The target is a DUF2267 domain-containing protein: MTPTGYPAFDSTLKKTNGILKQIERSYSWPKERRNQSYAALRVVLHTLRDRLTVEEAAQLSAQLPLLVRGIYFEGWDPSKVPIKMHRDDFLRRIRDDFPFELPDGIERLVGTTLEALRRHVTVGEWNDVRASLPKDLVAILP

The starting binder is a nanobody: QVQLVESGGGLVQAGGSLRLSCAASGSIISKSASGWYRQAPGKQRELVAAILIDGLISYADSVKGRFTLSRDNAKNTVYLQMNSLKPEDTAVYYCNVQWYEGYWGQGTQVTVSS

Predicted starting complex, target first:
Amino acid sequence: MTPTGYPAFDSTLKKTNGILKQIERSYSWPKERRNQSYAALRVVLHTLRDRLTVEEAAQLSAQLPLLVRGIYFEGWDPSKVPIKMHRDDFLRRIRDDFPFELPDGIERLVGTTLEALRRHVTVGEWNDVRASLPKDLVAILP
Amino acid sequence: QVQLVESGGGLVQAGGSLRLSCAASGSIISKSASGWYRQAPGKQRELVAAILIDGLISYADSVKGRFTLSRDNAKNTVYLQMNSLKPEDTAVYYCNVQWYEGYWGQGTQVTVSS
């Protein structure tokens, strides 16, 4: 990654790329599949965002790296949230919006992506997100 | 049950253009990711282009700038406009829609001659 020359921009690029690389390493995807790790991050963020109330979504966003926060809010319609989702609905929505083939199925990808995200969010905020979700959905959060 | 009808393949000279179409039998194009894969002889199937529910489009690096994916939600159809075609683009092209269990077309041959 070529630095932008501005520390705040370089920092958020580094953090965002770190999340993508963690997903890629878990799947042994070469960097040429960055579109796949990006799609994973995007769809997982958007599905989680849409499960949360407006207030909960705003609270989580405050913990996200700057660029990740931008991805998280892209296309958000706060008038339609929270969308009620238990585990199967959550996974189905992600599967329906992830166009790449996965031999292991969508649940591993979701878990991998959430683990990568968790490492960049405070423990307290992550626990607050977990506390806001139904038990069967919490089971897939690390 | 979803049915996908692909069209638009064929033989074309290098530098030419083709437009692929994939019409779905139900109102599912707006509700799921969809797009096109291709498989050349002796190679693994690869994603060419996909459009997500919110309209974000992802392209394989090898086709960026030359191919344009679009959809018409009212007609339940996705299109792949392929310009500046190269012999390397020769493959069977498959429509894919990720609705629930996922659906694939039968494939349409695209052949680009030098």

The site comprises two helical stretches of the target, Asn35 to His46 and Arg92 to Asp97, together with loop residues Glu74 and Phe98 to Glu101. The nanobody meets it with all three complementarity-determining regions (CDRs) and part of its framework. Numbering is sequential along each chain and follows no antibody scheme. All structures and outcomes are computed predictions, and no binding was measured. Each mutant is made from, and compared with, the parent sequence, meaning the best binder so far.

Leu56Tyr+Tyr59Thr alters CDR2, where Leu56 rests on target Arg42 and Tyr59 grazes target Asn35. Predicted binding shows a large gain, and the mutant becomes the parent sequence. Tyr56 lies against target Tyr38 and Arg42, Thr59 makes no steady contact, and binder Gln98 gains a hydrogen bond to the target Phe98 backbone. The broader aromatic contact is a plausible cause, although neither substitution is tested alone.

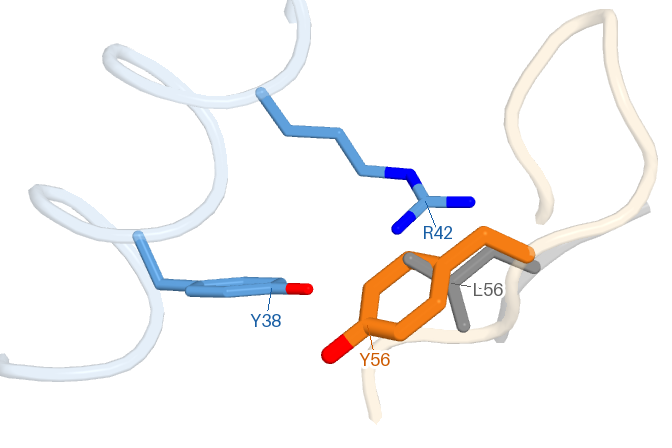
Leu56Tyr, with the old side chain in gray, the new one in orange, and target Tyr38 and Arg42 in blue. These views use one predicted model apiece and draw its polar contacts as dashes; a bond that most other predictions lack is treated as absent in the text.

Asp54Gln replaces a CDR2 carboxylate that forms a salt bridge with target Arg42. With this substitution, predicted binding goes down. Gln54 touches target Gly75 instead, a neutral contact that apparently cannot replace the charge pair.

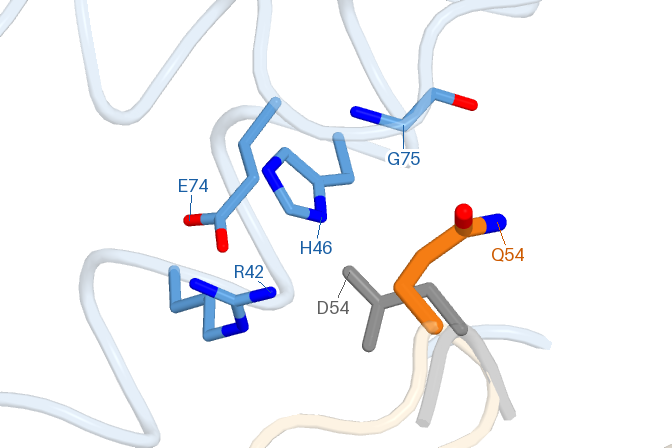
Asp54Gln with target Arg42, His46, Glu74 and Gly75.

Leu52Phe enlarges a CDR2 side chain that sits against target Asp97 and Pro99. The mutant is predicted to bind better than the parent sequence and is carried forward. Phe52 keeps both contacts and reaches target Ala39 and Val43, probably filling this hydrophobic patch more completely. Framework Tyr37 also gains a hydrogen bond to the target Glu101 backbone.

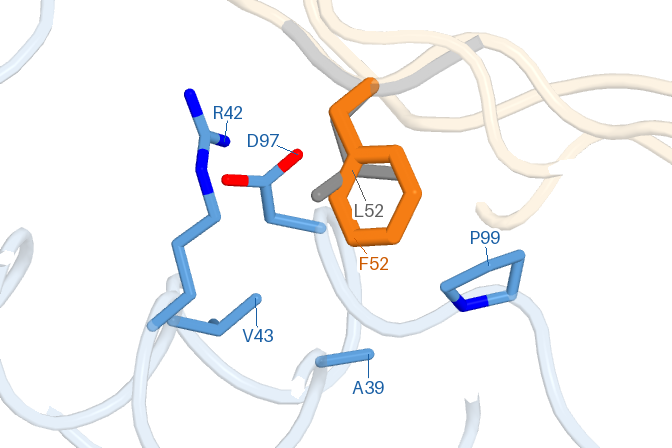
Leu52Phe with target Ala39, Arg42, Val43, Asp97 and Pro99.

Phe52Asn exchanges that ring, seated on target Ala39, Val43, Asp97 and Pro99, for a small amide. The computed result is a large loss of binding. No reliable pose emerges, plausibly because a short polar side chain cannot cover the patch.

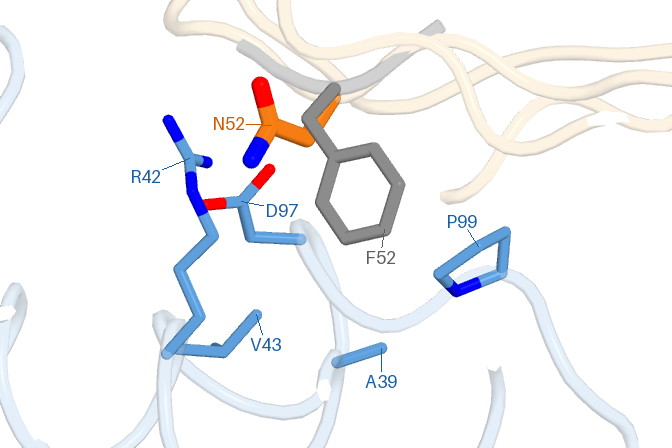
Phe52Asn laid onto the parent pose, with target Ala39, Val43, Asp97 and Pro99.

Tyr56Lys+Tyr100Ala removes two rings: Tyr56 contacts target Tyr38 and Arg42, and CDR3 Tyr100 lies against target Arg92. When both are replaced, predicted binding falls sharply. Lys56 still touches target Arg42 and forms a salt bridge with target Glu74, while Ala100 retains a backbone hydrogen bond to target Asp96. The new charge pair seems insufficient to offset the lost packing on target Tyr38 and Arg92.

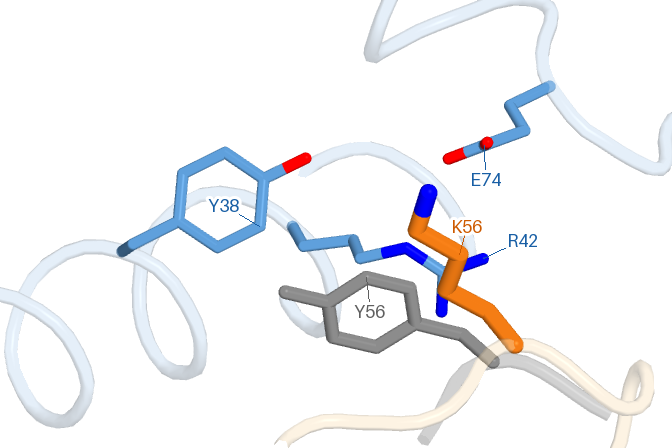
Tyr56Lys with target Tyr38, Arg42 and Glu74.

Ser32Tyr enlarges a CDR1 residue that touches target Asp96. This mutant is expected to bind less well than the parent sequence. Tyr32 keeps the contact, but binder Gln98 loses its bond to target Phe98, and binder Tyr100 loses its hold on target Arg92 and Asp96. The added bulk probably displaces CDR3.

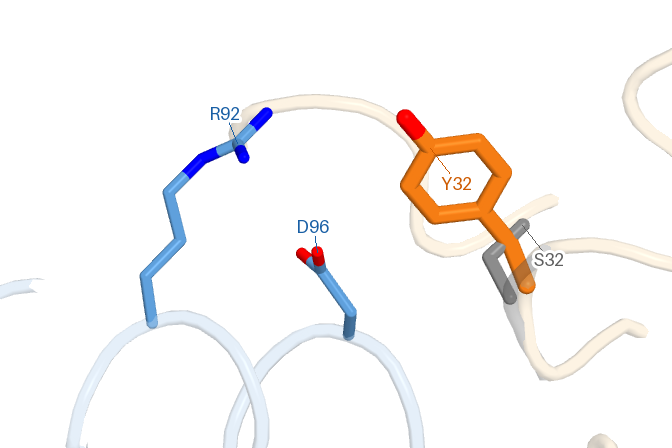
Ser32Tyr with target Arg92 and Asp96.

Lys31Arg+Tyr100Gln changes a CDR1 lysine that brushes target Asp96 and the ring on target Arg92. The binding prediction is parity with the parent sequence, which is retained. Arg31 remains peripheral, while Gln100 gives up the ring contact and makes backbone hydrogen bonds to target Arg95 and Asp96. The added bond may compensate for the lost packing.

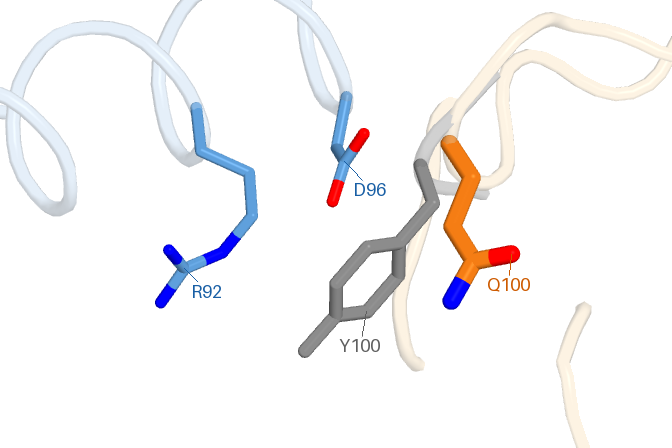
Tyr100Gln with target Arg92 and Asp96.

Lys31Tyr+Ile53Tyr replaces the same lysine and CDR2 Ile53, which both packs against target Asp97 and bonds to it through the backbone. With these substitutions, modelled binding declines. Tyr31 finds no stable partner, Tyr53 keeps only the hydrogen bond, and framework Trp104 leaves target Glu101. The lost packing may explain the decline.

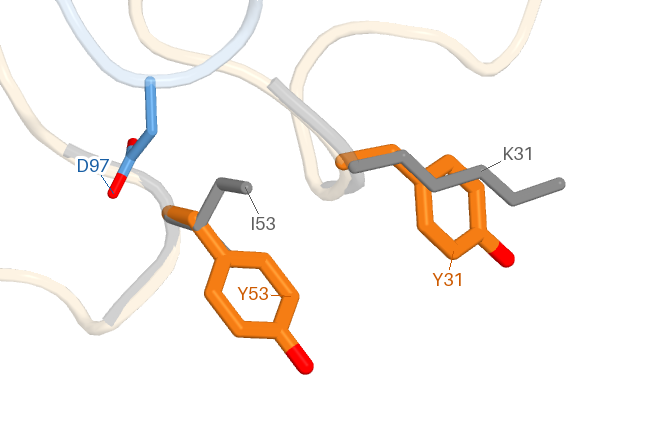
Lys31Tyr+Ile53Tyr with target Asp97.

Ser58Arg replaces a CDR2 serine in slight contact with target Asn35 and Phe100. The mutant is predicted to bind far worse than the parent sequence. Its placement is uncertain, but a long, charged side chain may be hard to accommodate here.

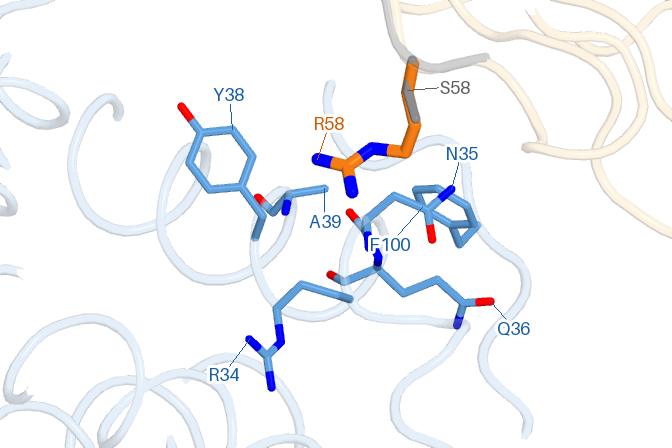
Ser58Arg laid onto the parent pose, with target Arg34, Asn35, Tyr38 and Phe100.

Phe52Tyr+Ile53Asn adds polarity to the ring on the hydrophobic patch and to the neighboring residue on target Asp97. The outcome is a large loss in predicted binding. Tyr52 no longer reaches target Val43, Asn53 keeps only its backbone bond, and binder Gln98 loses its bond to target Phe98. Both positions may prefer nonpolar side chains, though their effects are not separated.

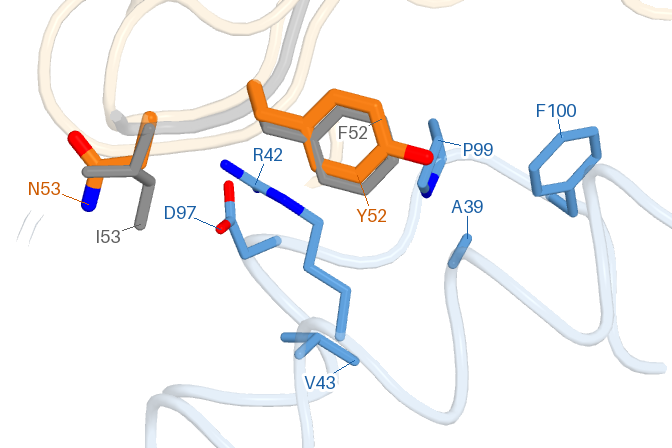
Phe52Tyr+Ile53Asn with target Ala39, Val43, Asp97 and Pro99.

Phe52Leu+Ser58Leu restores the original leucine at the hydrophobic patch and replaces the serine beside target Asn35 and Phe100. Predicted binding stays about level, and the parent sequence is kept. Leu52 touches only target Pro99, and binder Tyr37 and Gln98 lose bonds to the target loop. However, Leu58 packs against target Asn35 and Phe100, and the binder Thr59 backbone bonds to that asparagine. These gains probably offset the loss of the ring.

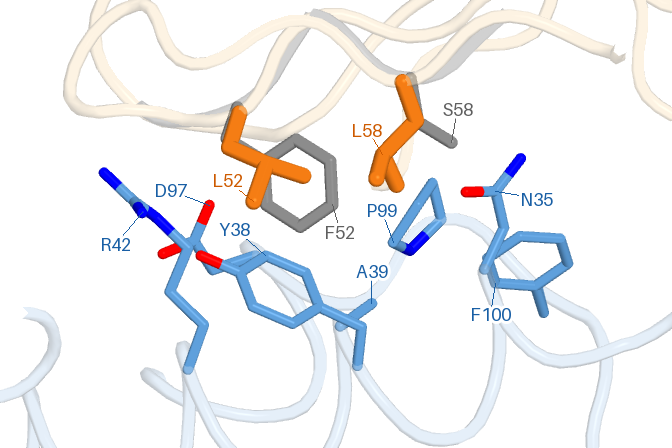
Phe52Leu+Ser58Leu with target Asn35, Ala39, Pro99 and Phe100.

Ile53Phe+Tyr100Asn changes the side chains resting on target Asp97 and Arg92, respectively. The mutant is modelled as binding more weakly than the parent sequence. Phe53 keeps its backbone bond, and Asn100 makes backbone bonds to target Arg95 and Asp96, but both packing contacts disappear. Since Gln100 bonds similarly in a mutant with no net penalty, position 53 is the likelier cause.

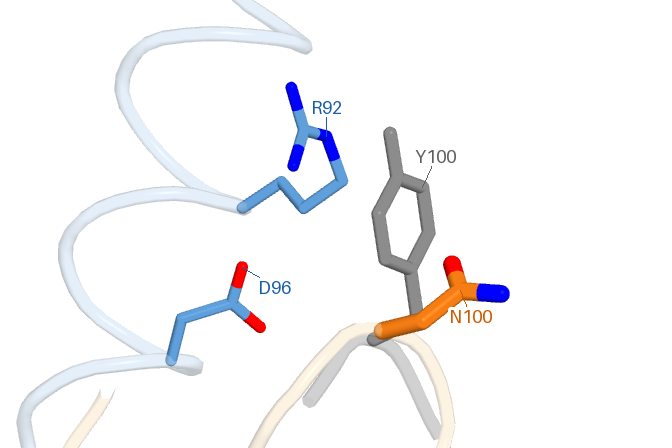
Tyr100Asn with target Arg92 and Asp96.

Ser32Ala+Gln98Glu alters two residues touching target Asp96, of which CDR3 Gln98 also contacts target Pro99 and the Phe98 backbone. The prediction is a large loss of binding. No dependable pose results, although repulsion between Glu98 and target Asp96 is a reasonable inference.

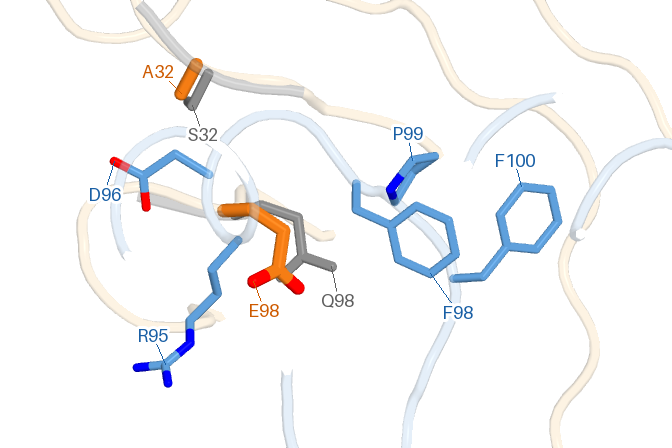
Ser32Ala+Gln98Glu laid onto the parent pose, with target Asp96, Phe98 and Pro99.

Ser32Asp+Tyr100Asp places carboxylates at two positions that contact target Asp96, removing the ring on target Arg92. With this pair, predicted binding drops steeply. The nanobody cannot be placed with confidence, perhaps because target Asp96 and Asp97 repel the added charge.

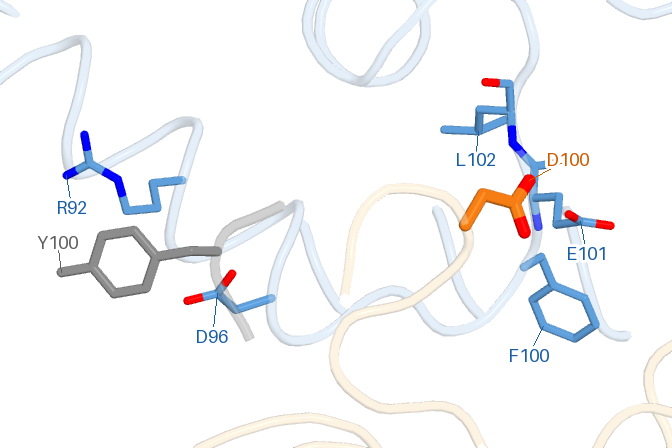
Tyr100Asp laid onto the parent pose, with target Arg92, Asp96 and Glu101.

Gln98Arg+Trp99Lys replaces the glutamine contacting target Asp96, Phe98 and Pro99, and a CDR3 tryptophan that grazes target Asp96. The mutant is expected to bind about as well as the parent sequence and is not adopted. Lys99 forms a salt bridge with target Asp96, while Arg98 keeps the packing but loses the hydrogen bond. These changes may cancel.

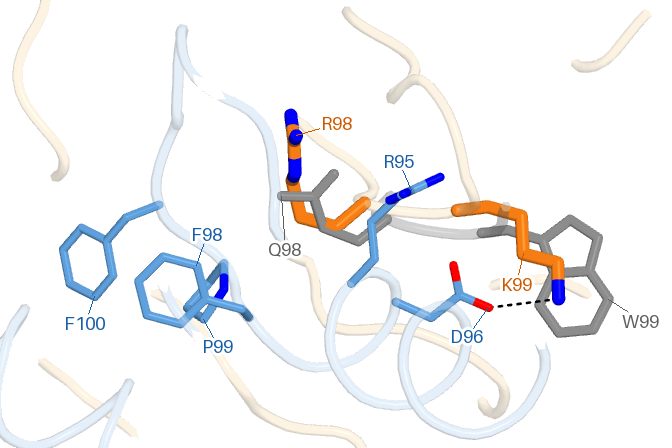
Gln98Arg+Trp99Lys with target Asp96, Phe98 and Pro99.

Ser32Lys+Phe52Arg replaces the serine on target Asp96 and the ring on the hydrophobic patch with long, basic residues. Computed binding shows a large loss. There is no trustworthy pose, but crowding at position 32 and burial of charge at position 52 are both plausible causes.

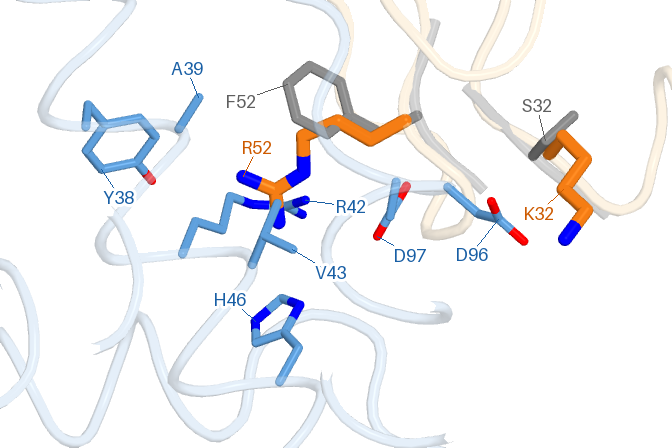
Ser32Lys+Phe52Arg laid onto the parent pose, with target Ala39, Arg42, Val43 and Asp96.

Ala33His enlarges a CDR1 residue that nestles against target Asp97 and Pro99 and shares a backbone hydrogen bond with target Asp96. With histidine here, predicted binding falls greatly. No clear binding mode remains, suggesting that the close approach of the backbones leaves no room for a ring.

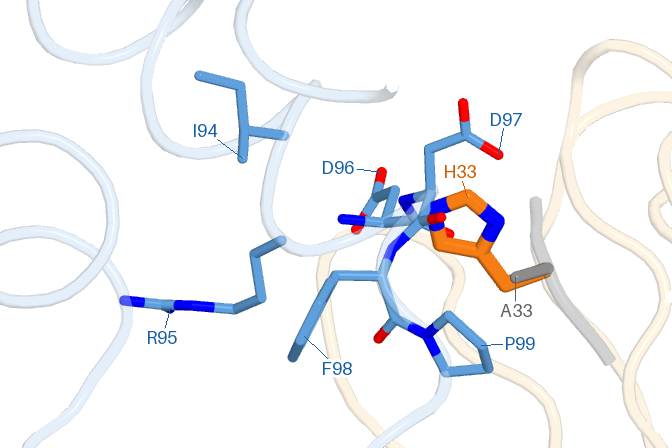
Ala33His laid onto the parent pose, with target Asp96, Asp97 and Pro99.

Asn96Leu+Gln98Ala removes two CDR3 amides: Asn96 grazes target Pro99, and Gln98 contacts target Asp96, Phe98 and Pro99. The mutant is predicted to bind better than the parent sequence and replaces it. Leu96 packs against target Pro99, and Ala98 touches only target Asp96. Binder Tyr100 gains a hydrogen bond to target Arg92, while framework Tyr37 loses contact with target Glu101. Nonpolar cover of the proline may outweigh the lost contacts, but neither substitution is isolated.

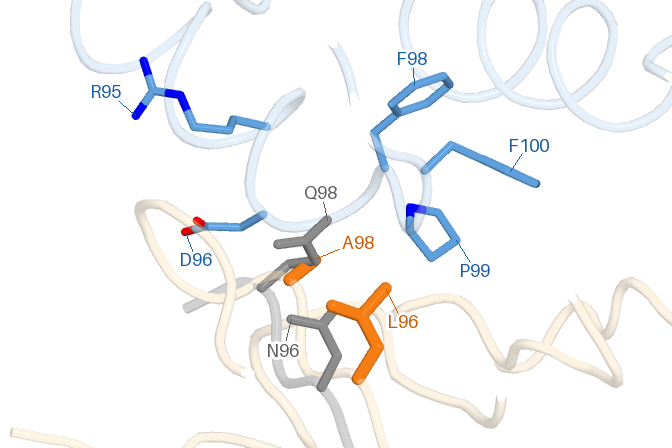
Asn96Leu+Gln98Ala with target Asp96, Phe98 and Pro99.

The best design, Leu52Phe+Leu56Tyr+Tyr59Thr+Asn96Leu+Gln98Ala, is predicted to bind far better than the starting nanobody: QVQLVESGGGLVQAGGSLRLSCAASGSIISKSASGWYRQAPGKQRELVAAIFIDGYISTADSVKGRFTLSRDNAKNTVYLQMNSLKPEDTAVYYCLVAWYEGYWGQGTQVTVSS

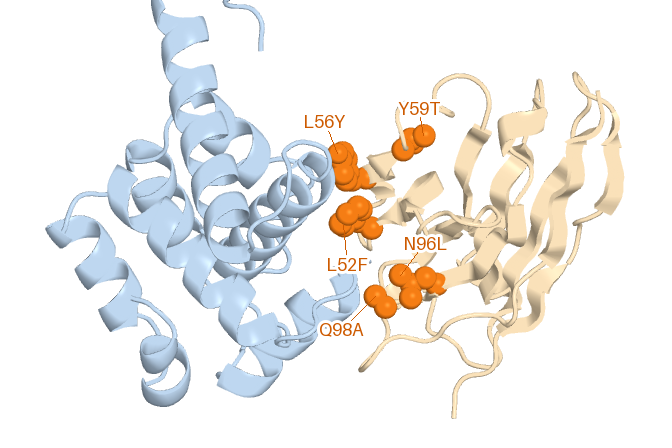
The final complex, with the target in pale blue, the binder in pale orange and the substituted side chains as orange spheres.

The predictions favor a binder that surrounds target Pro99 with nonpolar side chains, here Ala33, Ala50, Phe52 and Leu96. Phenylalanine is the best residue tried at position 52, where it also reaches target Ala39 and Val43. Nearby, they favor Ile53 against target Asp97, Asp54 paired with target Arg42, and Tyr56 across target Tyr38 and Arg42. The framework contributes Leu47 against target Phe100, and Arg45 and Trp104 against target Glu101, although none of these is varied. Binder positions 98 to 100 accept some neutral or basic residues in paired substitutions, and position 58 appears to accept leucine.

The predictions disfavor bulk at binder positions 32 and 33, polar or charged residues at 52, loss of the charge at 54, and arginine at 58. On the less direct evidence of double mutants, they also disfavor replacing Ile53 and placing acidic side chains near target Asp96.